# Mutating a nanobody against a Glycomyces anti-anti-sigma factor

Target, an anti-anti-sigma factor from Glycomyces (possibly a single domain): MTAEPAVDTWPLRIEECECHAGGIAIFGEIDLNGHAQWEHALRLSIGITRETHVHLAGLRFIDVRGVAMLVNIADELSGGKRVVVHDAPPGLHRVMEVLWSDSGAAIEIEGRQ

Starting nanobody: QVQLVESGGGLVQAGGSLRLSCAASGRTDEIVAYGWFRQAPGKERESVAAIVDEDGFTHYADSVKGRFTISRDNSKNTVYLQMNSLKPEDTAVYYCAAATDEEYDEDEYELYWGQGTQVTVSS

Folding the sequences together gives this model.
Amino acid sequence: MTAEPAVDTWPLRIEECECHAGGIAIFGEIDLNGHAQWEHALRLSIGITRETHVHLAGLRFIDVRGVAMLVNIADELSGGKRVVVHDAPPGLHRVMEVLWSDSGAAIEIEGRQ
Amino acid sequence: QVQLVESGGGLVQAGGSLRLSCAASGRTDEIVAYGWFRQAPGKERESVAAIVDEDGFTHYADSVKGRFTISRDNSKNTVYLQMNSLKPEDTAVYYCAAATDEEYDEDEYELYWGQGTQVTVSS
Repeated sequence: MTAEPAVDTWPLRIEECECHAGGIAIFGEIDLNGHAQWEHALRLSIGITRETHVHLAGLRFIDVRGVAMLVNIADELSGGKRVVVHDAPPGLHRVMEVLWSDSGAAIEIEGRQ
Repeated sequence: QVQLVESGGGLVQAGGSLRLSCAASGRTDEIVAYGWFRQAPGKERESVAAIVDEDGFTHYADSVKGRFTISRDNSKNTVYLQMNSLKPEDTAVYYCAAATDEEYDEDEYELYWGQGTQVTVSS
């Protein structure tokens, strides 16, 4: 009689990071239930400063649409602004290759791409 | 594994239209996205359009927005690129690509390519 089913659906959590002004840290999973929250956080954060830092160490999963949202929003950047992605999950870079082979200039993944 | 076969390329005058097809076979249930790419002589391969899921979330290169439309028919495992208002700059070999996702392999997605179909747009 100790089942806790509501806890196993803990929603996506997005916080300001302490390391970079305007940076965000992502916890949980980005899937169908998290797409709206993910897009909203990206649009509030990306482009405010010259570099937007996105920390994915707490992210357990991101689906292909979640990656596409990041790419599309970053592709709207101009003027040398960019997104720096830290601790990206395996395969994120490969999904970007399918969608936007030329969009890597606006997104940098842990150092050099 | 996945095999992709493109068709529908050819020679067309500027202002004309072509429809490319890409038929997928093999382990098509693992495909999470399709894309069309092109490579003109002396240039690097570039993305043209992508379709991510069954609901049709799509992406287009700026140079083709409003002229090209990507679509898919899941019942036939086929992806299409409708190319309207063609320009000489659209001359290239067009490649279909597919990305697969294996739930047990978190390290990478696999990318499969077709052999390409030539599109030539004359002035």

The site was largely helical. Binder CDR2 lay against target Val64, Arg65, Ala68 and Asn72, CDR3 reached target Gly91 and Val95, and the framework met target Val98 and Ser101. All structures here were modelled, so every effect on binding should be read as a prediction.

Numbering is sequential along each chain, and all mutations are in the binder. Each mutant was compared with the parent sequence, meaning the best design up to that point.

## Val52Met + Glu106His

Val52 in CDR2 packed against target Val64, Arg65 and Leu99, while Glu106 in CDR3 had no steady contact. The binder with both mutations was predicted to underperform the parent sequence. It could not be placed reliably, leaving the cause uncertain, though methionine may have been too long for valine's space.

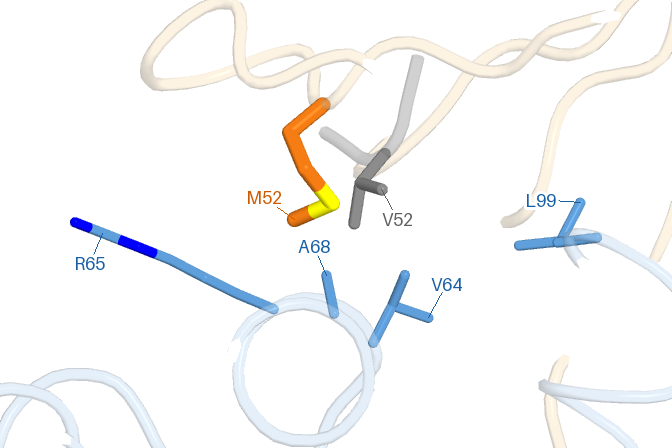
Val52Met near target Val64, Arg65, Ala68 and Leu99, with the old side chain gray, the new one orange and target residues blue. The close-ups each come from a single predicted structure, whose polar contacts are dashed; some don't hold up in repeat predictions, and the text doesn't count them.

## Asp101Leu + Asp107Asn

In CDR3, Asp101 had no lasting partner, and Asp107 made a backbone hydrogen bond with target Gly91. This variant was predicted to be a stronger binder and became the parent sequence. Both new residues packed on target Phe61, whose aromatic ring probably suited uncharged neighbours better than carboxylates.

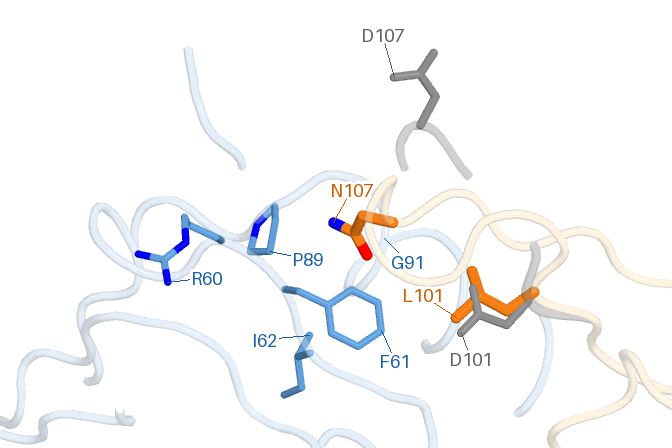
Asp101Leu and Asp107Asn near target Phe61, Ile62 and Gly91, with the old binder laid onto the new pose.

## Val52Met + Tyr104Gln

Val52 rested on target Val64 and Arg65, whereas Tyr104 in CDR3 made no consistent contact. Together, these mutations severely impaired predicted binding. Again no dependable pose emerged. The recurrence cast suspicion on Met52, although it was never tested alone.

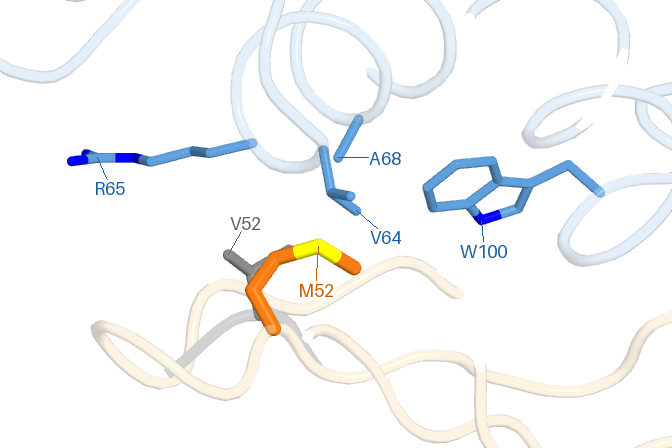
Val52Met near target Val64, Arg65, Ala68 and Trp100.

## Tyr104Arg

Tyr104 still lacked a steady partner. The binder with Tyr104Arg was predicted to outbind the parent sequence and replaced it. Arg104 formed salt bridges with target Glu29 and Asp31 and packed on Phe61, while binder Asn107 gained contacts with target Pro89 and the Ile62 backbone. Arginine's long, positively charged side chain apparently suited this acidic patch beside an aromatic ring.

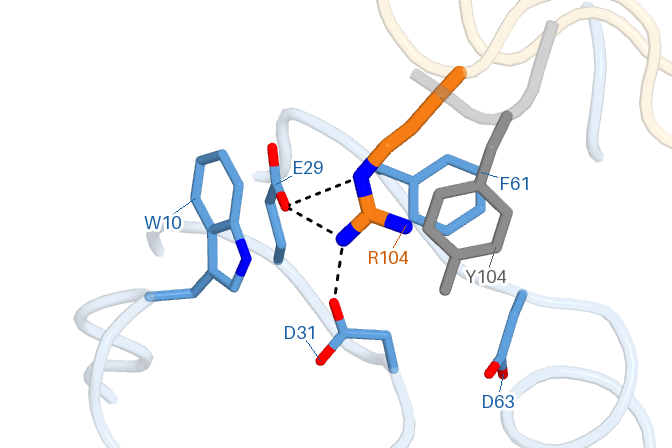
Tyr104Arg near target Glu29, Asp31 and Phe61.

## Val32Asp + Asp53Leu

Val32 in CDR1 packed on target Val64, and Asp53 in CDR2 no longer held a steady contact. The variant was a stronger binder in the model, and both mutations were carried forward. Asp32 still met target Val64, and Leu53 found no partner. Binder Asn107 gained a backbone hydrogen bond with target Gly91, but binder Tyr109 lost one to target Ile62. These contacts did not explain the improvement.

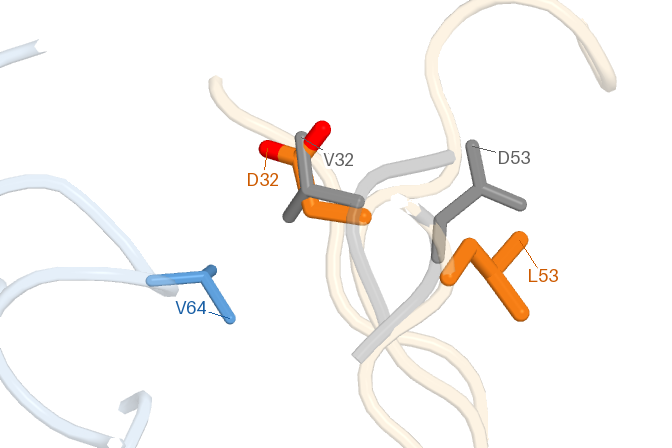
Val32Asp and Asp53Leu, shown with target Val64.

## Asp55Val + Leu101Ile

Asp55 in CDR2 grazed target Arg65, and Leu101 packed on target Phe61. The pair of mutations impaired predicted binding. Val55 and Ile101 packed against those same partners, but the pose shifted. Losing a negative charge near the arginine, or moving the branch point at position 101, could have been responsible.

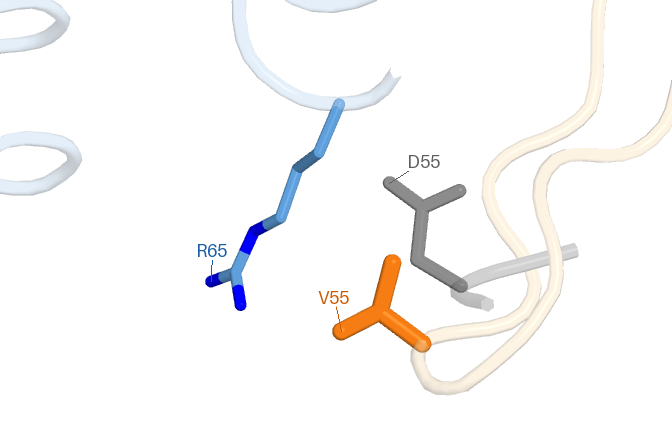
Asp55Val beside target Arg65.

## His59Tyr + Arg104Leu

His59 in CDR2 packed on target Val71 and hydrogen-bonded to Asp75, Ser101 and the Leu99 backbone. Arg104 paired with target Glu29 and Asp31. The mutant was predicted to underperform the parent sequence. Tyr59 kept the bond to target Asp75 but lost the others, and Leu104 retained only packing on target Phe61. The missing salt bridges were a likely cost, though not an isolated one.

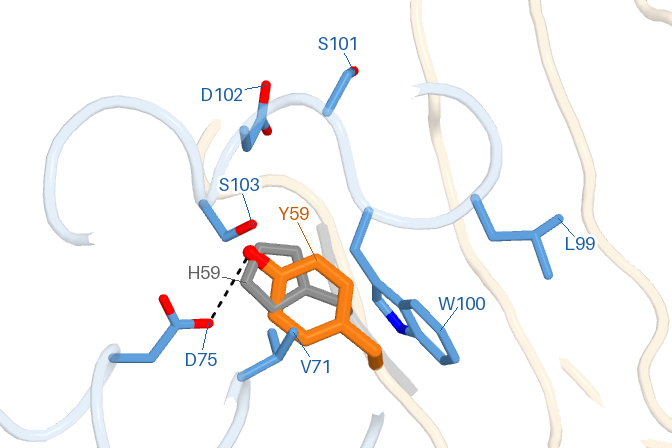
His59Tyr near target Val71, Asp75, Trp100 and Ser101.

## Leu101Gly

Leu101 lay against target Phe61. The glycine variant was computed to be a far weaker binder than the parent sequence. The contact vanished, and framework packing rearranged around target Leu99 and Trp100. Removing the side chain probably sacrificed hydrophobic burial and may also have loosened CDR3.

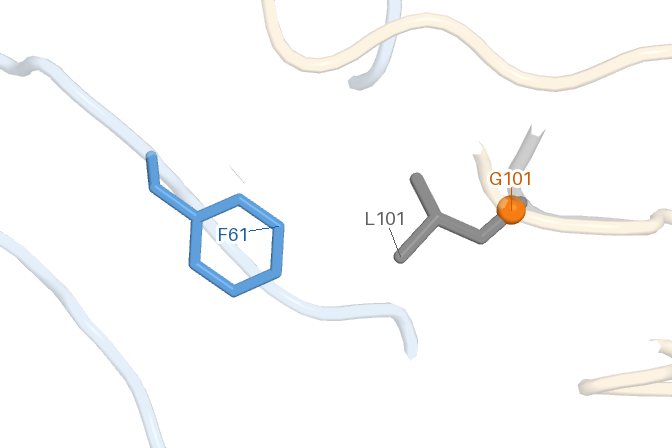
Leu101Gly beside target Phe61.

## Val52Phe + Arg104Ile

Val52 sat among target Val64, Arg65 and Leu99, while Arg104 engaged target Glu29, Asp31 and Phe61. These substitutions greatly impaired predicted binding. The model gave no trustworthy pose, so crowding at position 52 and loss of charge at 104 both remained plausible causes.

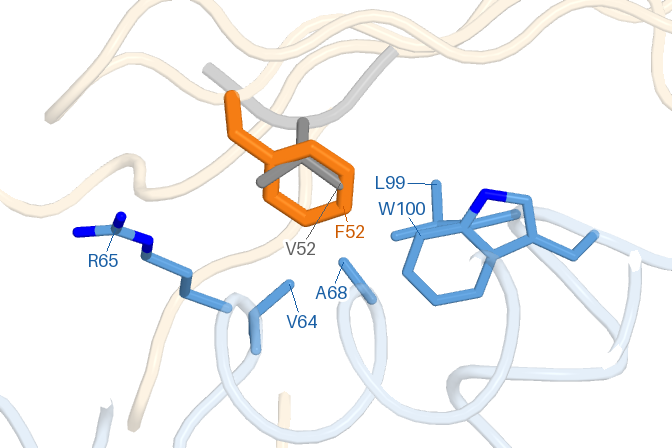
Val52Phe near target Val64, Arg65, Leu99 and Trp100.

## Glu54Phe + Asn107His

Glu54 in CDR2 packed on target Arg65. Asn107 touched target Phe61 and Pro89 and hydrogen-bonded to the backbones of Ile62 and Gly91. The mutant was expected to underperform the parent sequence. Phe54 added packing on target Leu32, but His107 kept only target Phe61. The lost hydrogen bonds may have outweighed the added nonpolar contact.

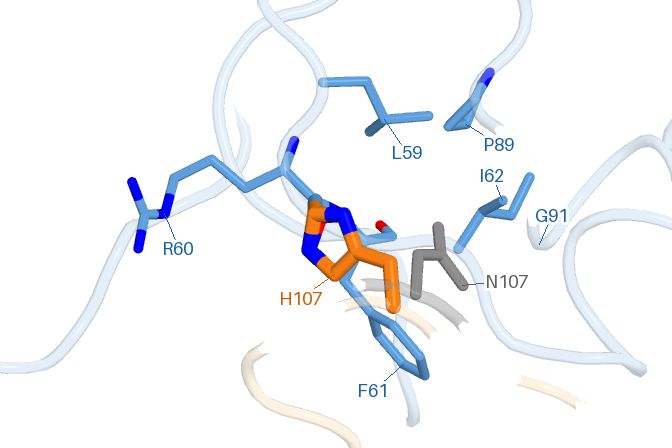
Asn107His near target Phe61, Ile62, Pro89 and Gly91.

## Gly35Glu + Phe57Tyr

Gly35 in CDR1 brushed target Val98, and Phe57 in CDR2 packed on target Ala68 and Asn72. This variant was predicted to be the weaker binder. Glu35 hydrogen-bonded to the target Leu99 backbone and Tyr57 to target Asn72, but binder His59 lost target Val71 and Asp75. Placing a carboxylate against a hydrophobic surface may have cost more than the new bonds returned.

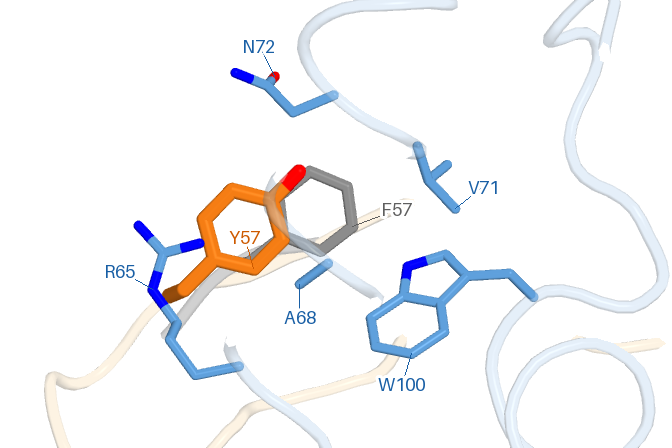
Phe57Tyr near target Arg65, Ala68, Asn72 and Trp100.

## Phe57Ser

Phe57 again rested on target Ala68 and Asn72. Introducing serine improved predicted binding, and the mutant became the parent sequence. Ser57 only skimmed those residues, and binder His59 lost its bond to the target Leu99 backbone. The contacts offered no clear explanation, although the ring may have fitted poorly against the helix.

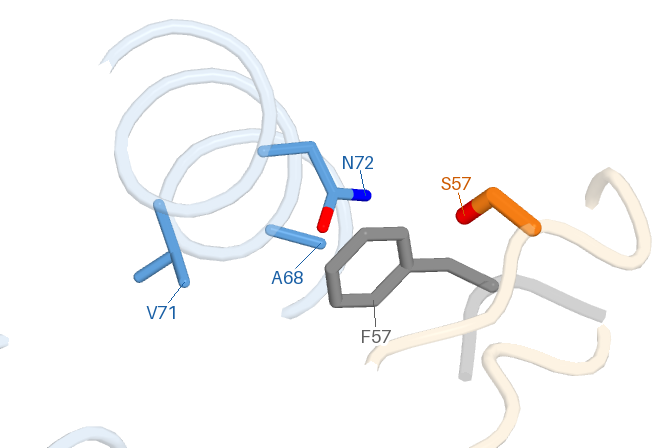
Phe57Ser near target Ala68, Val71 and Asn72.

## Ser57Leu + His59Val

Ser57 lightly touched target Ala68 and Asn72, and His59 packed on target Val71 and Trp100. The mutant roughly matched the parent sequence in predicted binding and was not adopted. Leu57 packed on target Arg65 and Ala68, and Val59 on target Ala68 and Trp100. Binder Glu108 gained a salt bridge with target Arg94, while binder Asp62 approached the like-charged target Asp75. Gains and losses may have cancelled.

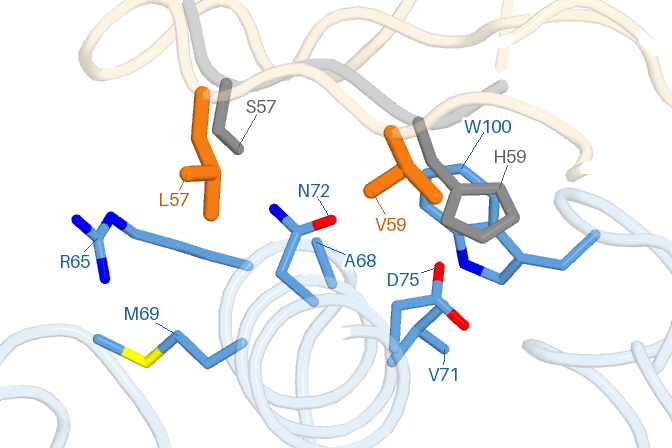
Ser57Leu and His59Val near target Arg65, Ala68, Val71 and Trp100.

## Asp55Glu

Asp55 now formed a salt bridge with target Arg65. The glutamate variant was predicted to be a weaker binder. Glu55 scarcely reached the arginine despite carrying the same charge, suggesting that the extra methylene misplaced the carboxylate.

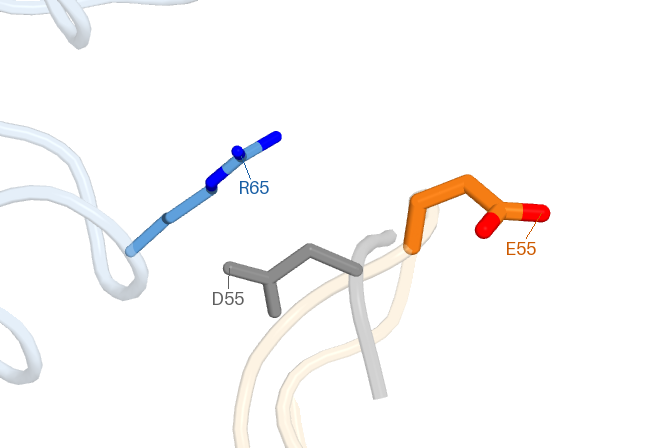
Asp55Glu beside target Arg65.

## Ala99Val

Binder Ala99 in CDR3 packed on target Leu99. Ala99Val improved predicted binding and was carried forward. Valine kept the same partner and probably filled the hydrophobic space more fully, even though binder Asp62 moved close to the like-charged target Asp102.

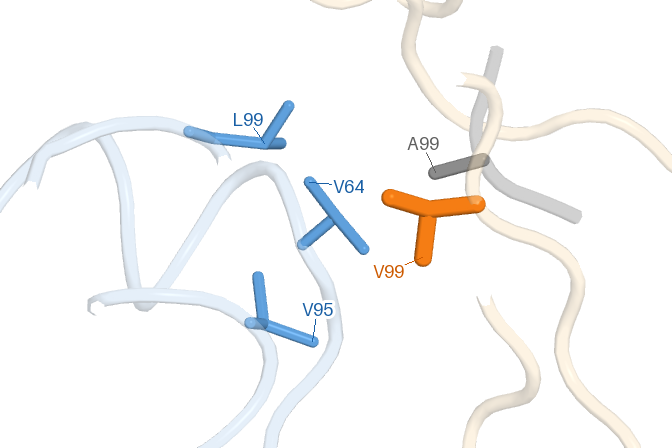
Ala99Val near target Val64, Val95 and Leu99.

## Gly35Phe + Thr58Arg

Gly35 just touched target Leu99, as Thr58 in CDR2 did target Asn72. The mutant was predicted to fall far below the parent sequence. Phe35 packed on target Val98 and Leu99, Arg58 found no steady partner, and binder Tyr109 lost its packing on target Asp63. As with Glu35, the larger residue may have crowded the interface, though neither was tested alone.

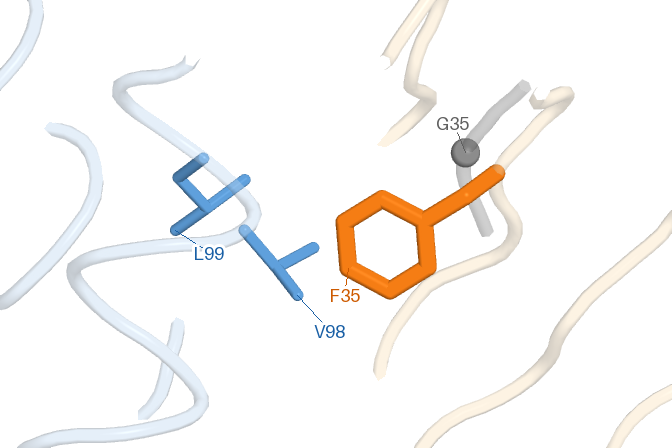
Gly35Phe near target Val98 and Leu99.

## The resulting design

The best design carried Val32Asp + Asp53Leu + Phe57Ser + Ala99Val + Asp101Leu + Tyr104Arg + Asp107Asn. It was predicted to bind far better than the starting nanobody, and its interface was modelled with confidence.

Its sequence: QVQLVESGGGLVQAGGSLRLSCAASGRTDEIDAYGWFRQAPGKERESVAAIVLEDGSTHYADSVKGRFTISRDNSKNTVYLQMNSLKPEDTAVYYCAAVTLEERDENEYELYWGQGTQVTVSS

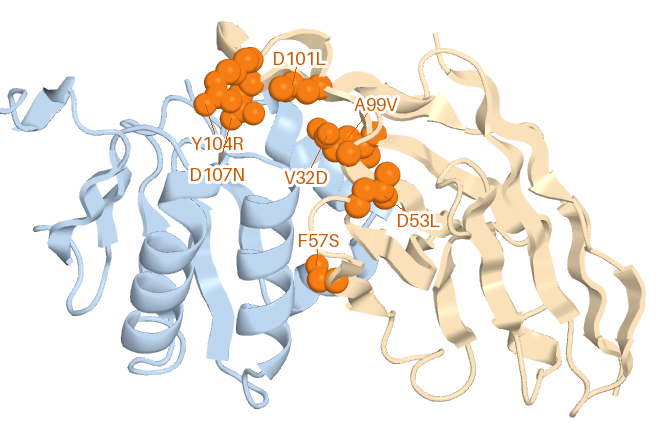
The whole final complex, with the target pale blue, the binder pale orange and side chains that differ from the start as orange spheres.

## What the target wants from a binder

The predictions favored a CDR3 that surrounded target Phe61, with leucine at binder position 101, asparagine at 107 bonding to the target Ile62 backbone, and arginine at 104 pairing with target Glu29 and Asp31. The hydrophobic surface of target Val64, Val95, Val98 and Leu99 was covered by binder Val99 and the unchanged Phe37, Tyr109 and Leu111. Binder Ser47 hydrogen-bonded to the target backbone around Trp100.

In CDR2, the models favored aspartate at 55 to meet target Arg65, and serine over phenylalanine at 57. Binder His59 contacted target Val71, Asp75 and Trp100, although valine was tolerated there alongside Leu57.

The clearest substitutions to avoid were glycine at binder position 101 and glutamate at 55. Evidence from paired mutations also argued, less firmly, against enlarging binder Gly35 or Val52 and against replacing Arg104 or Asn107. Throughout, fit and well-placed charge appeared to matter more to predicted binding than extra contact alone.